# Reading an antibody interface on a sulfur carrier protein

The surface this antibody covers consists of helical stretches and neighbouring loops, mixing charged side chains with small nonpolar and aromatic ones. It belongs to the molybdopterin synthase sulfur carrier subunit from Micropruina.

Target sequence: MKIRYFAGAAEAAGVTEETIESDFEVTVAELVDQLSADRERLAKVLAVSTLLIDGRPTHVRTEYVSPGAQIDVLPPFAGG

Starting antibody Fv: VH: QVQLQESGPGLVKPSETLSLTCTVSGFSVDYRILHWVRQAPGKGLEWLGVIYHGDETQYNTPFTSRLTISVDTSKNQFSLKLSSVTAADTAVYYCARSRDQAIEHWGQGTLVTVSS VL: EIVLTQSPDFQSVTPKEKVTITCRASQSVGYRLHWYQQKPDQSPKLLIKHASTLESGIPSRFSGSGSGTDFTLTINSLEAEDAATYYCQQSDRGLGTFGQGTKLEIK

Predicted structure:
């Protein structure tokens, strides 16, 4: 899966995008857990950010993400 | 190193609230997926519920009206409260952390007896 | 509600033999089925995740298979230390239902 970080999320991540390889689907909660490992500032931003899965916002942390999905991390004041 | 440790009263009276705390180290309760599981003496494992990243919760159906799971970030702890207990709630209670949907890290468990 | 039914409930086994434990789900859980070992007076220990993925540090004599509703845990060449109770657990949609357990004793 490919992760894109916008605005303050990119600053907190230190990159604008990254790739996470997975052999099987994972939940949004597990993805957030992987991305925030050892990155305290990113963990804080992810907690208040909207995540898009292939362009669709998620409201449920138990929603599954396929290995090929595109994830966008949009902090609360993301500009266009 | 990831560690979880349950604490709380070993004896609770019927009709009262069972309250347990899990103290964790090696990670922050706000950013992880945390569970409570119990095991009545001589019986199997029973999943109680989960809290996601210190916020969203899901509870096993029989417990939805009695169970509360919450976090205390200042102490790096999360807790279980089970109201209106009966003898059927006597069990060893485990706190645990999952990764990849599987529960990898377990506390040592604490026995809670519900008795007059 | 998803119910997991394990078979057998209990089995007395001889060292070095192959042991098979089954778990049947009342509805499909895909590959979201995990196996745990619990020895007396100990916390459960994760063995297999996602039906067939062996957890780090678990001996290769343990293996898992299946998908959907029917799952199998296999212990190839049983050792005395494998005497324990084994649980399957499903995690579909974030729910953590356990099977009733299978107790293995060494003859």
């Amino acid at each position: 899966m490919k992760i894109r970080y916008f605005a303050g999320a990119a600053e907190a991540a230190g990159v604008t995008e990254e790739t996470i390889e997975s052999d099987f689907e994972v939940t949004v909660a597990e993805l957030v857990d992987q991305l925030s490992a050892d990155r305290e500032r990113l963990a804080k931003v992810l907690a208040v950010s909207t995540l898009l899965i292939d362009g669709r916002p998620t409201h449920v942390r138990t929603e599954y993400v396929s290995p090929g999905a595109q994830i966008d991390v949009l902090p609360p004041f993301a500009g266009g | 190193q990831v560690q979880l440790q349950e604490s709380g009263p070993g004896l609770v009276k019927p009709s009262e609230t069972l309250s347990l705390t899990c103290t964790v180290s090696g990670f922050s309760v706000d950013y992880r997926i945390l569970h409570w599981v119990r095991q009545a003496p001589g019986k199997g494992l029973e999943w109680l519920g989960v809290i996601y990243h210190g916020d969203e919760t899901q509870y096993n159906t029989p417990f939805t009206s009695r169970l509360t799971i919450s976090v205390d970030t200042s102490k790096n702890q999360f807790s279980l409260k089970l109201s209106s207990v009966t003898a059927a709630d006597t069990a060893v209670y485990y706190c645990a952390r999952s990764r990849d949907q599987a529960i990898e890290h377990w506390g040592q468990g604490t026995l809670v007896t519900v008795s007059s | 509600e998803i119910v997991l039914t394990q078979s057998p409930d209990f089995q007395s086994v001889t060292p070095k033999e192959k042991v098979t434990i089954t778990c049947r789900a009342s509805q499909s859980v895909g590959y979201r089925l995990h196996w745990y070992q619990q020895k007396p007076d100990q916390s459960p220990k994760l063995l297999i995740k996602h039906a067939s993925t062996l957890e780090s540090g678990i001996p290769s004599r343990f293996s898992g298979s299946g998908s959907g509703t029917d799952f199998t845990l296999t212990i190839n060449s049983l050792e005395a230390e494998d005497a324990a109770t084994y649980y399957c657990q499903q995690s579909d949609r974030g729910l953590g239902t356990f099977g009733q357990g299978t107790k293995l004793e060494i003859k």

Numbering runs sequentially along each chain. Every structure and binding effect here is a computational prediction rather than a measurement. Each variant is compared with the parent sequence, the best design up to that point.

## 1. Light-chain p.Arg32Tyr

Problem: Light-chain Arg32, in CDR-L1, forms a salt bridge with target Glu25 and both packs against and hydrogen-bonds to target Tyr64. Is the tyrosine variant a stronger or weaker binder than the parent sequence?

Solution: Weaker, by prediction, so it is dropped. No reliable pose emerges, but losing a positive charge beside acidic target residues is a plausible cause.

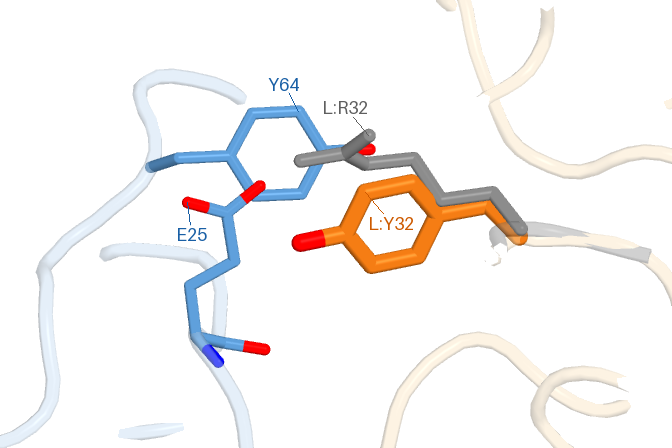
Light-chain p.Arg32Tyr is laid onto the parent's pose, with the old side chain gray, the new one orange, and target Glu25 and Tyr64 blue. Here and below, any dashes link polar atoms that lie close in one sampled model; the text counts only contacts that most of the models share.

## 2. Heavy-chain p.His53Gln and p.Gln101Gly

Problem: Heavy-chain His53 (CDR-H2) grazes target Arg61, while heavy-chain Gln101 (CDR-H3) rests on target Glu30 and makes a backbone hydrogen bond to it. Do these mutations affect binding?

Solution: They seem to: predicted binding improves greatly, and both are carried forward. Gln53 hydrogen-bonds to the backbone of target Ala29 and packs against target Val32, while Gly101 keeps the backbone bond. Light-chain Arg32 shifts its salt bridge from target Glu25 to Glu30, perhaps using room that glycine frees. Neither mutation can be credited alone.

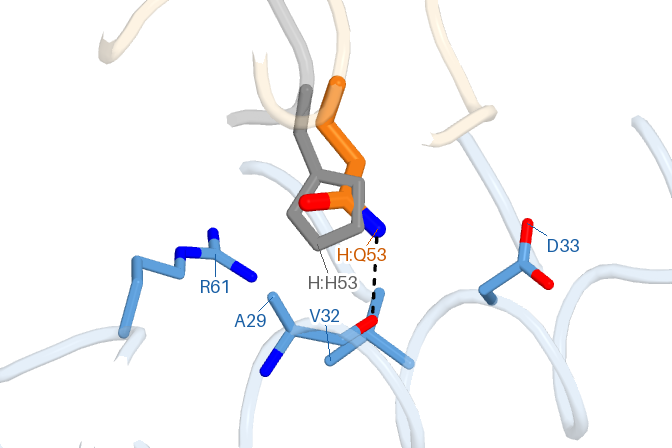
Heavy-chain p.His53Gln is shown with target Ala29, Val32, Asp33 and Arg61.

## 3. Heavy-chain p.Arg32Asn and p.Asp100Leu

Problem: Heavy-chain Arg32 (CDR-H1) forms a salt bridge with target Asp33 and contacts target Ser36. Heavy-chain Asp100 (CDR-H3) touches target Val26, hydrogen-bonds to target Gln34 and sits near the like-charged target Glu30. Would these mutations make the binder better?

Solution: Probably not; predicted binding looks unchanged, and the parent sequence stays. Leu100 packs against target Val26, Glu30 and Gln34. Asn32 hardly reaches target Asp33, which pairs with heavy-chain Arg99 instead. Gains and losses may cancel.

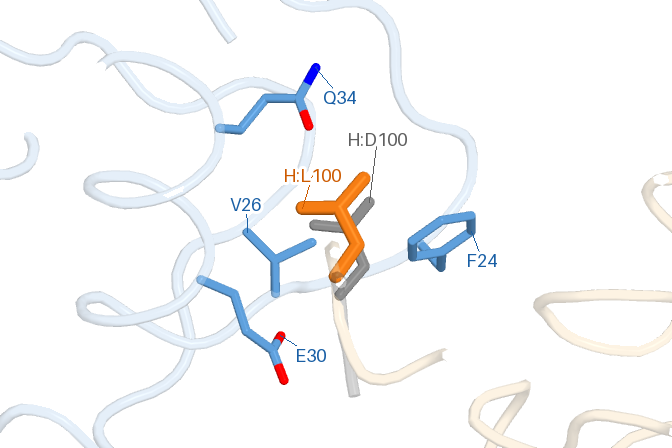
Heavy-chain p.Asp100Leu is shown with target Phe24, Val26, Glu30 and Gln34.

## 4. Heavy-chain p.Arg32Lys and light-chain p.Arg93Ala

Problem: Heavy-chain Arg32 engages target Asp33 and Ser36. Light-chain Arg93 (CDR-L3) lies against target Tyr64 and makes a backbone hydrogen bond to it. Is binding increased, decreased or unchanged in this variant?

Solution: Decreased, in the model, so neither mutation is kept. Lys32 only brushes target Asp33, and Ala93 retains just the backbone bond. Heavy-chain Arg97 and Arg99 gain salt bridges to that aspartate, while heavy-chain Ile33 loses its packing there. These contacts do not identify the responsible mutation.

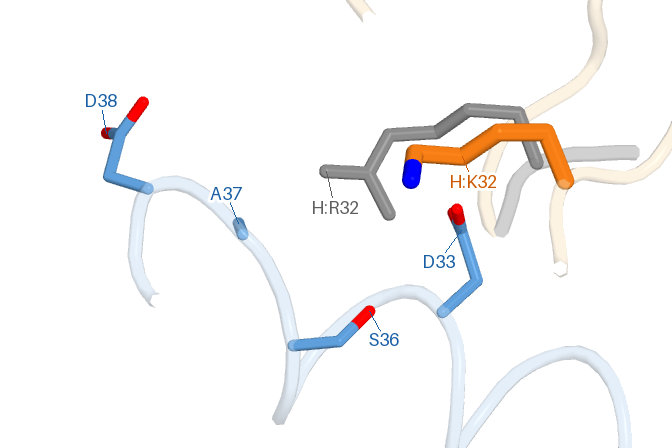
Heavy-chain p.Arg32Lys appears with target Asp33, Ser36, Ala37 and Asp38.

## 5. Heavy-chain p.Ile33Pro and p.Asp100Tyr

Problem: Heavy-chain Ile33 (CDR-H1) nestles against target Ala29, Glu30 and Asp33, and heavy-chain Asp100 contacts target Val26 and Gln34. Is binding preserved in this variant?

Solution: No, it is predicted to fall sharply, and the variant is dropped without a dependable pose. Proline may distort CDR-H1 and sacrifice packing on the helix, although its effect cannot be separated from the tyrosine's.

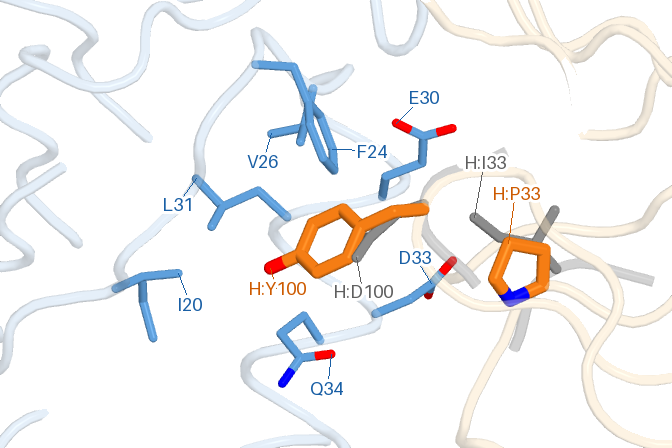
Heavy-chain p.Ile33Pro and p.Asp100Tyr appear with target residues including Val26, Glu30, Asp33 and Gln34.

## 6. Heavy-chain p.Asp100Leu

Problem: Heavy-chain Asp100 still hydrogen-bonds to target Gln34 and lies close to target Glu30. Does leucine alone strengthen, weaken or preserve binding?

Solution: It strengthens binding, by this computed estimate, and joins the parent sequence. Leu100 packs against target Val26, Glu30 and Gln34. Relief of the repulsion between two carboxylates probably outweighs the lost hydrogen bond. This suggests that heavy-chain p.Arg32Asn offset the benefit in variant 3.

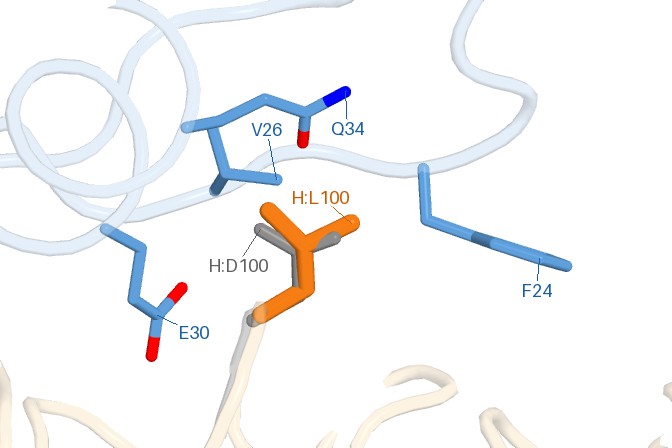
Heavy-chain p.Asp100Leu is drawn with target Phe24, Val26, Glu30 and Gln34.

## 7. Heavy-chain p.Arg32Lys and p.Ile33Trp

Problem: Heavy-chain Arg32 bonds to target Asp33 and Ser36, and its neighbour Ile33 covers target Ala29, Glu30 and Asp33. Is this variant a stronger or weaker binder than the parent sequence?

Solution: Much weaker, as modelled, and it is discarded. Its placement is uncertain. Tryptophan may be too bulky to fit against the helix, but the lysine could also contribute.

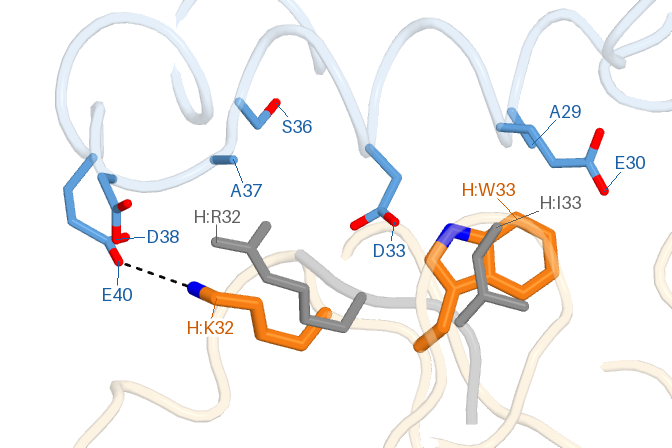
Heavy-chain p.Arg32Lys and p.Ile33Trp appear with target residues including Ala29, Glu30, Asp33 and Ser36.

## 8. Heavy-chain p.Ser28Lys and p.Asp30Glu

Problem: Heavy-chain Ser28 and Asp30, both in CDR-H1, make no lasting contact with the target. Do these mutations affect binding?

Solution: They seem to: computed binding improves, and both enter the parent sequence. Lys28 forms a salt bridge with target Glu40, while heavy-chain Glu30 has no steady partner. Heavy-chain Gln53 also gains a hydrogen bond to target Arg61. The new charge pair is a plausible explanation, though lysine is not tested alone.

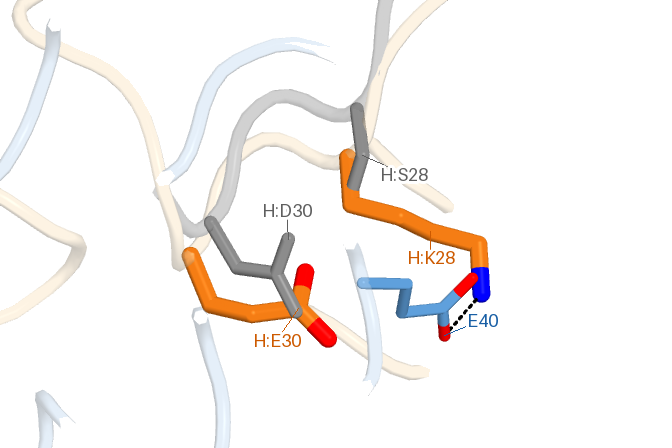
Heavy-chain p.Ser28Lys and p.Asp30Glu are shown with target Glu40.

## 9. Light-chain p.Gly30Ser

Problem: Light-chain Gly30 (CDR-L1) has no consistent target contact. Would serine make the binder better?

Solution: Probably not; the prediction looks unchanged, so glycine stays. Ser30 hydrogen-bonds to target Glu25, but such a bond may do little more than replace one to water.

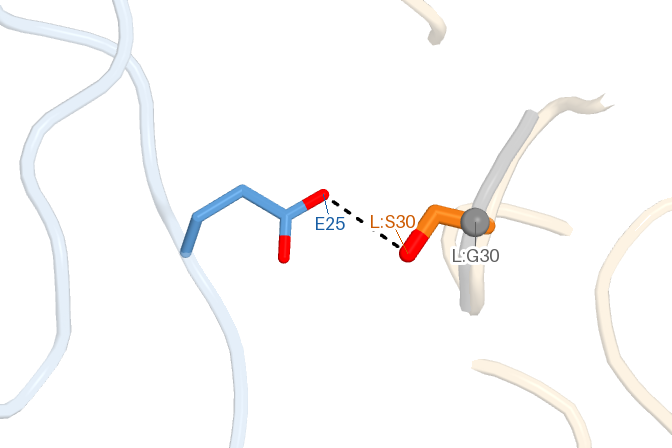
Light-chain p.Gly30Ser is shown with target Glu25.

## 10. Heavy-chain p.Leu100Asn

Problem: Heavy-chain Leu100 rests on target Val26 and Glu30. With asparagine, is binding increased, decreased or unchanged?

Solution: Essentially unchanged, by prediction, and leucine stays. Asn100 packs only against target Val26. Since asparagine resembles an uncharged aspartate, leucine's earlier benefit probably comes mainly from removing the negative charge.

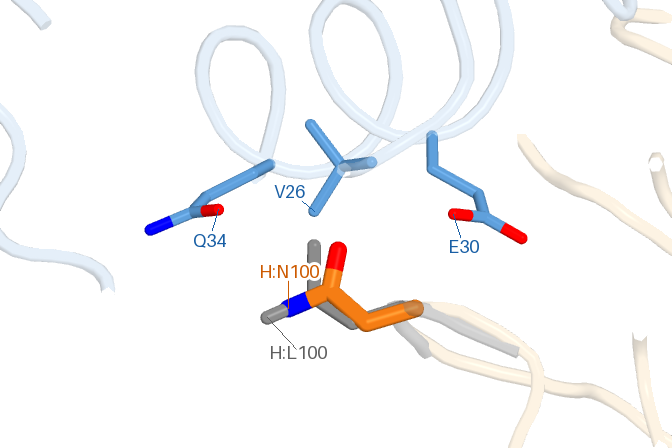
Heavy-chain p.Leu100Asn appears with target Val26, Glu30 and Gln34.

## 11. Heavy-chain p.Leu100Phe

Problem: An aromatic ring replaces heavy-chain Leu100 beside target Val26 and Glu30. Is binding preserved?

Solution: Yes, it is essentially preserved in the model, and the parent sequence stands. Phe100 also reaches target Gln34, while heavy-chain Tyr31 loses its packing against target Lys44. The site appears to accept extra bulk without rewarding it.

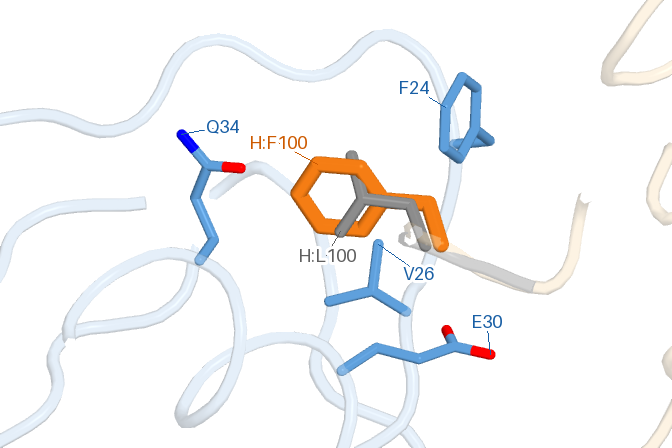
Heavy-chain p.Leu100Phe is drawn with target Phe24, Val26, Glu30 and Gln34.

## 12. Light-chain p.His50Tyr

Problem: Light-chain His50 (CDR-L2) leans on target Phe24. Does tyrosine strengthen, weaken or preserve binding?

Solution: It preserves binding, by this computed estimate, and is not adopted. Tyr50 meets the same phenylalanine, now joined by light-chain Tyr31. Either ring seems adequate at position 50.

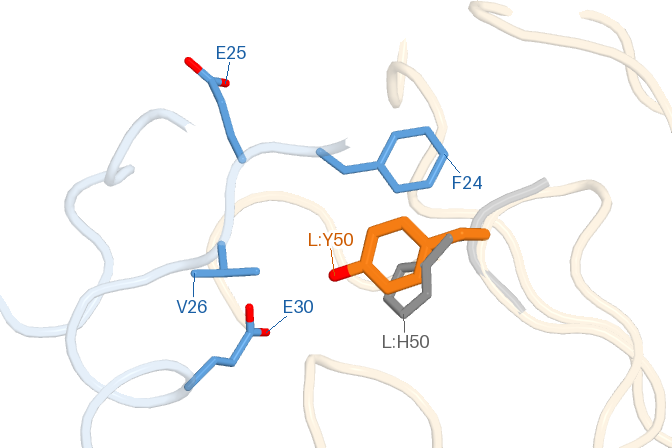
Light-chain p.His50Tyr is shown with target Phe24, Glu25, Val26 and Glu30.

## 13. Heavy-chain p.Arg32Ser

Problem: Heavy-chain Arg32 holds a salt bridge to target Asp33. Is the serine variant a stronger or weaker binder?

Solution: Neither; it is predicted to be about on par with the parent sequence, which stays. Ser32 scarcely contacts target Asp33, but heavy-chain Arg99 takes over the salt bridge, probably compensating for the loss.

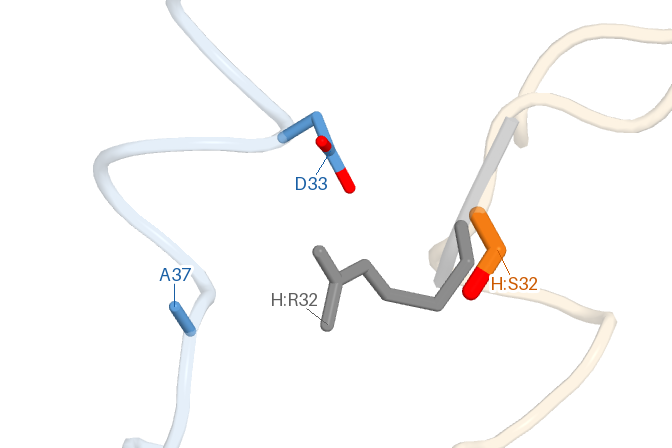
Heavy-chain p.Arg32Ser appears with target Asp33 and Ala37.

## 14. Light-chain p.Asp92Leu

Problem: Light-chain Asp92 (CDR-L3) hydrogen-bonds to target Tyr64. Does leucine affect binding?

Solution: It doesn't appear to in the prediction, so aspartate stays. Leu92 packs against that tyrosine instead. With both a hydroxyl and a ring, tyrosine may suit polar and nonpolar partners similarly.

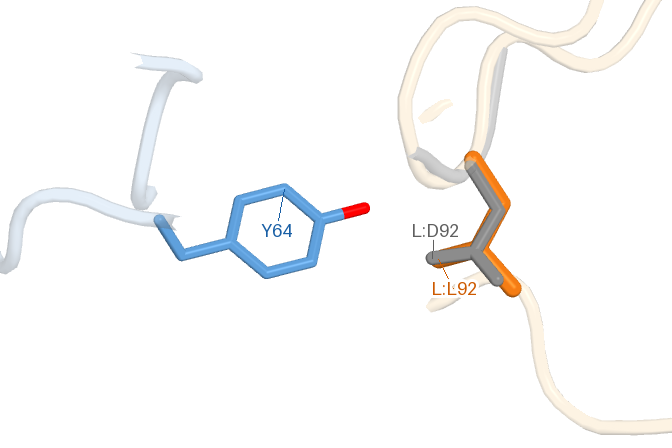
Light-chain p.Asp92Leu is drawn with target Tyr64.

## 15. Heavy-chain p.Tyr52Met

Problem: Heavy-chain Tyr52 (CDR-H2) lies against target Ala29 and Arg61. Would methionine make the binder better?

Solution: Probably not; modelled binding looks unchanged, and tyrosine stays. Met52 keeps both contacts and adds target Thr62, while heavy-chain Gln53 trades its bond to target Arg61 for packing on the helix. An aromatic ring seems unnecessary here.

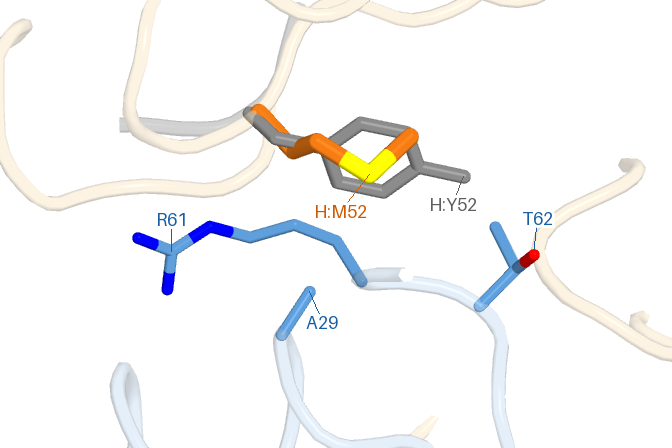
Heavy-chain p.Tyr52Met is shown with target Ala29, Arg61 and Thr62.

## 16. Heavy-chain p.Ile33Lys and p.Glu56Tyr

Problem: Heavy-chain Ile33 covers target Ala29, Glu30 and Asp33, and heavy-chain Glu56 (CDR-H2) forms a salt bridge with target Arg61. Is binding increased, decreased or unchanged in this variant?

Solution: Greatly decreased, by prediction, and the variant is dropped with no trustworthy pose. Lysine may be costly to bury even near acidic residues, and tyrosine cannot supply the salt bridge. Either mutation, or both, could be responsible.

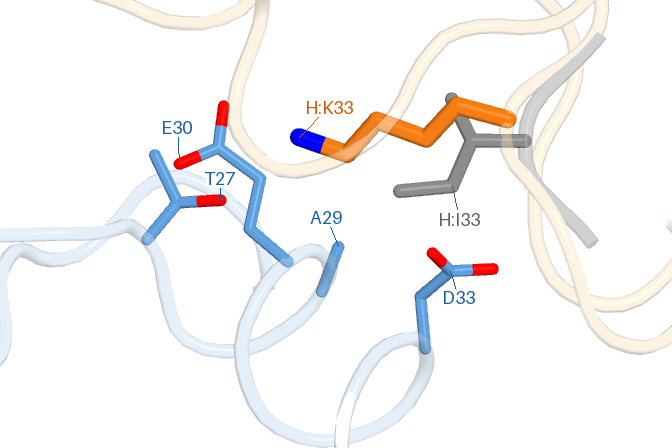
Heavy-chain p.Ile33Lys is laid onto the parent's pose, with target Thr27, Ala29, Glu30 and Asp33.

## 17. Heavy-chain p.Gln58Ala and light-chain p.Arg93Gly

Problem: Heavy-chain Gln58 (CDR-H2) skims target Thr62, and light-chain Arg93 meets target Tyr64 through packing and a backbone hydrogen bond. Is binding preserved in this variant?

Solution: Yes, predicted binding is essentially preserved, and the parent sequence stands. Ala58 makes no stable contact, Gly93 keeps the backbone bond, and light-chain Arg32 regains a hydrogen bond to target Tyr64. Both replaced side chains appear dispensable.

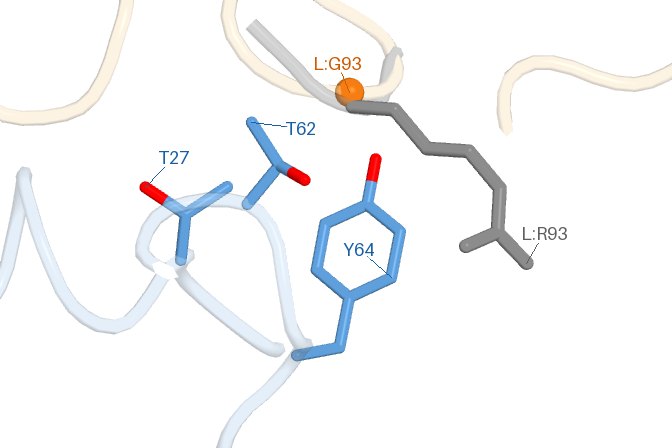
Light-chain p.Arg93Gly appears with target Thr27, Thr62 and Tyr64.

## 18. Heavy-chain p.Ile33Leu

Problem: Heavy-chain Ile33, packed against target Ala29, Glu30 and Asp33, becomes its isomer. Does this strengthen, weaken or preserve binding?

Solution: It weakens binding, by this computed estimate, so isoleucine stays. Leu33 touches the same residues, but target Arg61 loses its hydrogen bond with heavy-chain Gln53 and its salt bridge with heavy-chain Glu56. Different branching may shift how CDR-H2 sits.

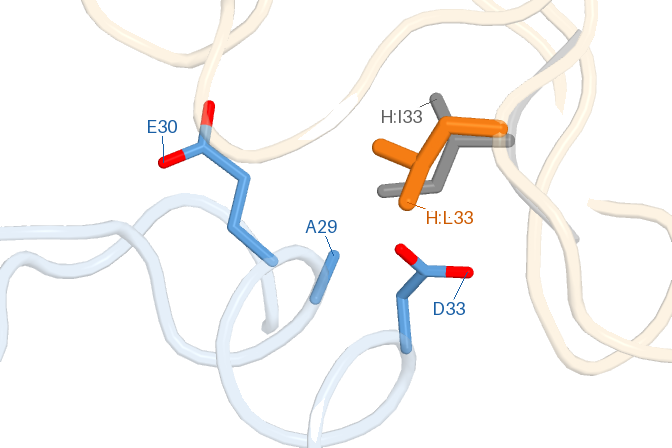
Heavy-chain p.Ile33Leu is drawn with target Ala29, Glu30 and Asp33.

## What this target wants

The best design is variant 8, predicted to bind far better than the start. It carries heavy-chain p.Ser28Lys, p.Asp30Glu, p.His53Gln, p.Asp100Leu and p.Gln101Gly.

Final sequence: VH: QVQLQESGPGLVKPSETLSLTCTVSGFKVEYRILHWVRQAPGKGLEWLGVIYQGDETQYNTPFTSRLTISVDTSKNQFSLKLSSVTAADTAVYYCARSRLGAIEHWGQGTLVTVSS VL: EIVLTQSPDFQSVTPKEKVTITCRASQSVGYRLHWYQQKPDQSPKLLIKHASTLESGIPSRFSGSGSGTDFTLTINSLEAEDAATYYCQQSDRGLGTFGQGTKLEIK

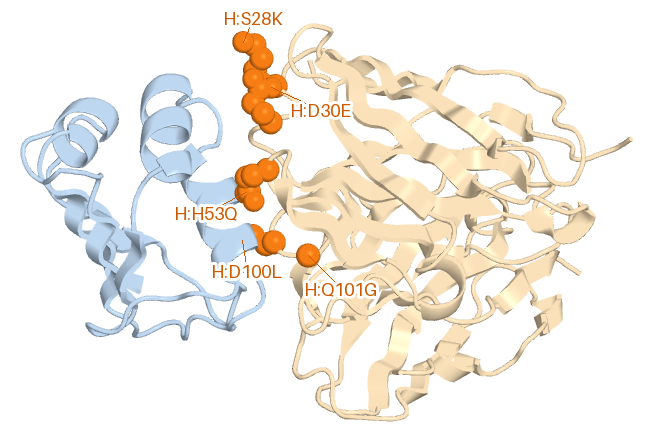
The final complex shows the target in pale blue, the binder in pale orange, and side chains that differ from the start as orange spheres.

The predictions favor a close fit to the target helix bearing Ala29, Glu30 and Asp33. Heavy-chain Ile33 appears central: every variant replacing it fares worse, even with leucine alone. Heavy-chain Gln53 and Gly101 are favored as a pair, one offering a side-chain hydrogen bond and the other a backbone bond with minimal bulk.

They also favor complementary charge. Heavy-chain Lys28, introduced together with heavy-chain Glu30, faces target Glu40, and light-chain Arg32 faces target Glu30. Heavy-chain Arg32 or Arg99 can serve target Asp33, while heavy-chain Glu56 pairs with target Arg61. Heavy-chain position 100 prefers an uncharged side chain, with leucine, asparagine and phenylalanine performing similarly.

Heavy-chain position 52 and light-chain positions 50 and 92 tolerate the alternatives tried, without predicted gain. The predictions argue against an acid at heavy-chain position 100, tyrosine in place of light-chain Arg32, and reshaping heavy-chain Ile33.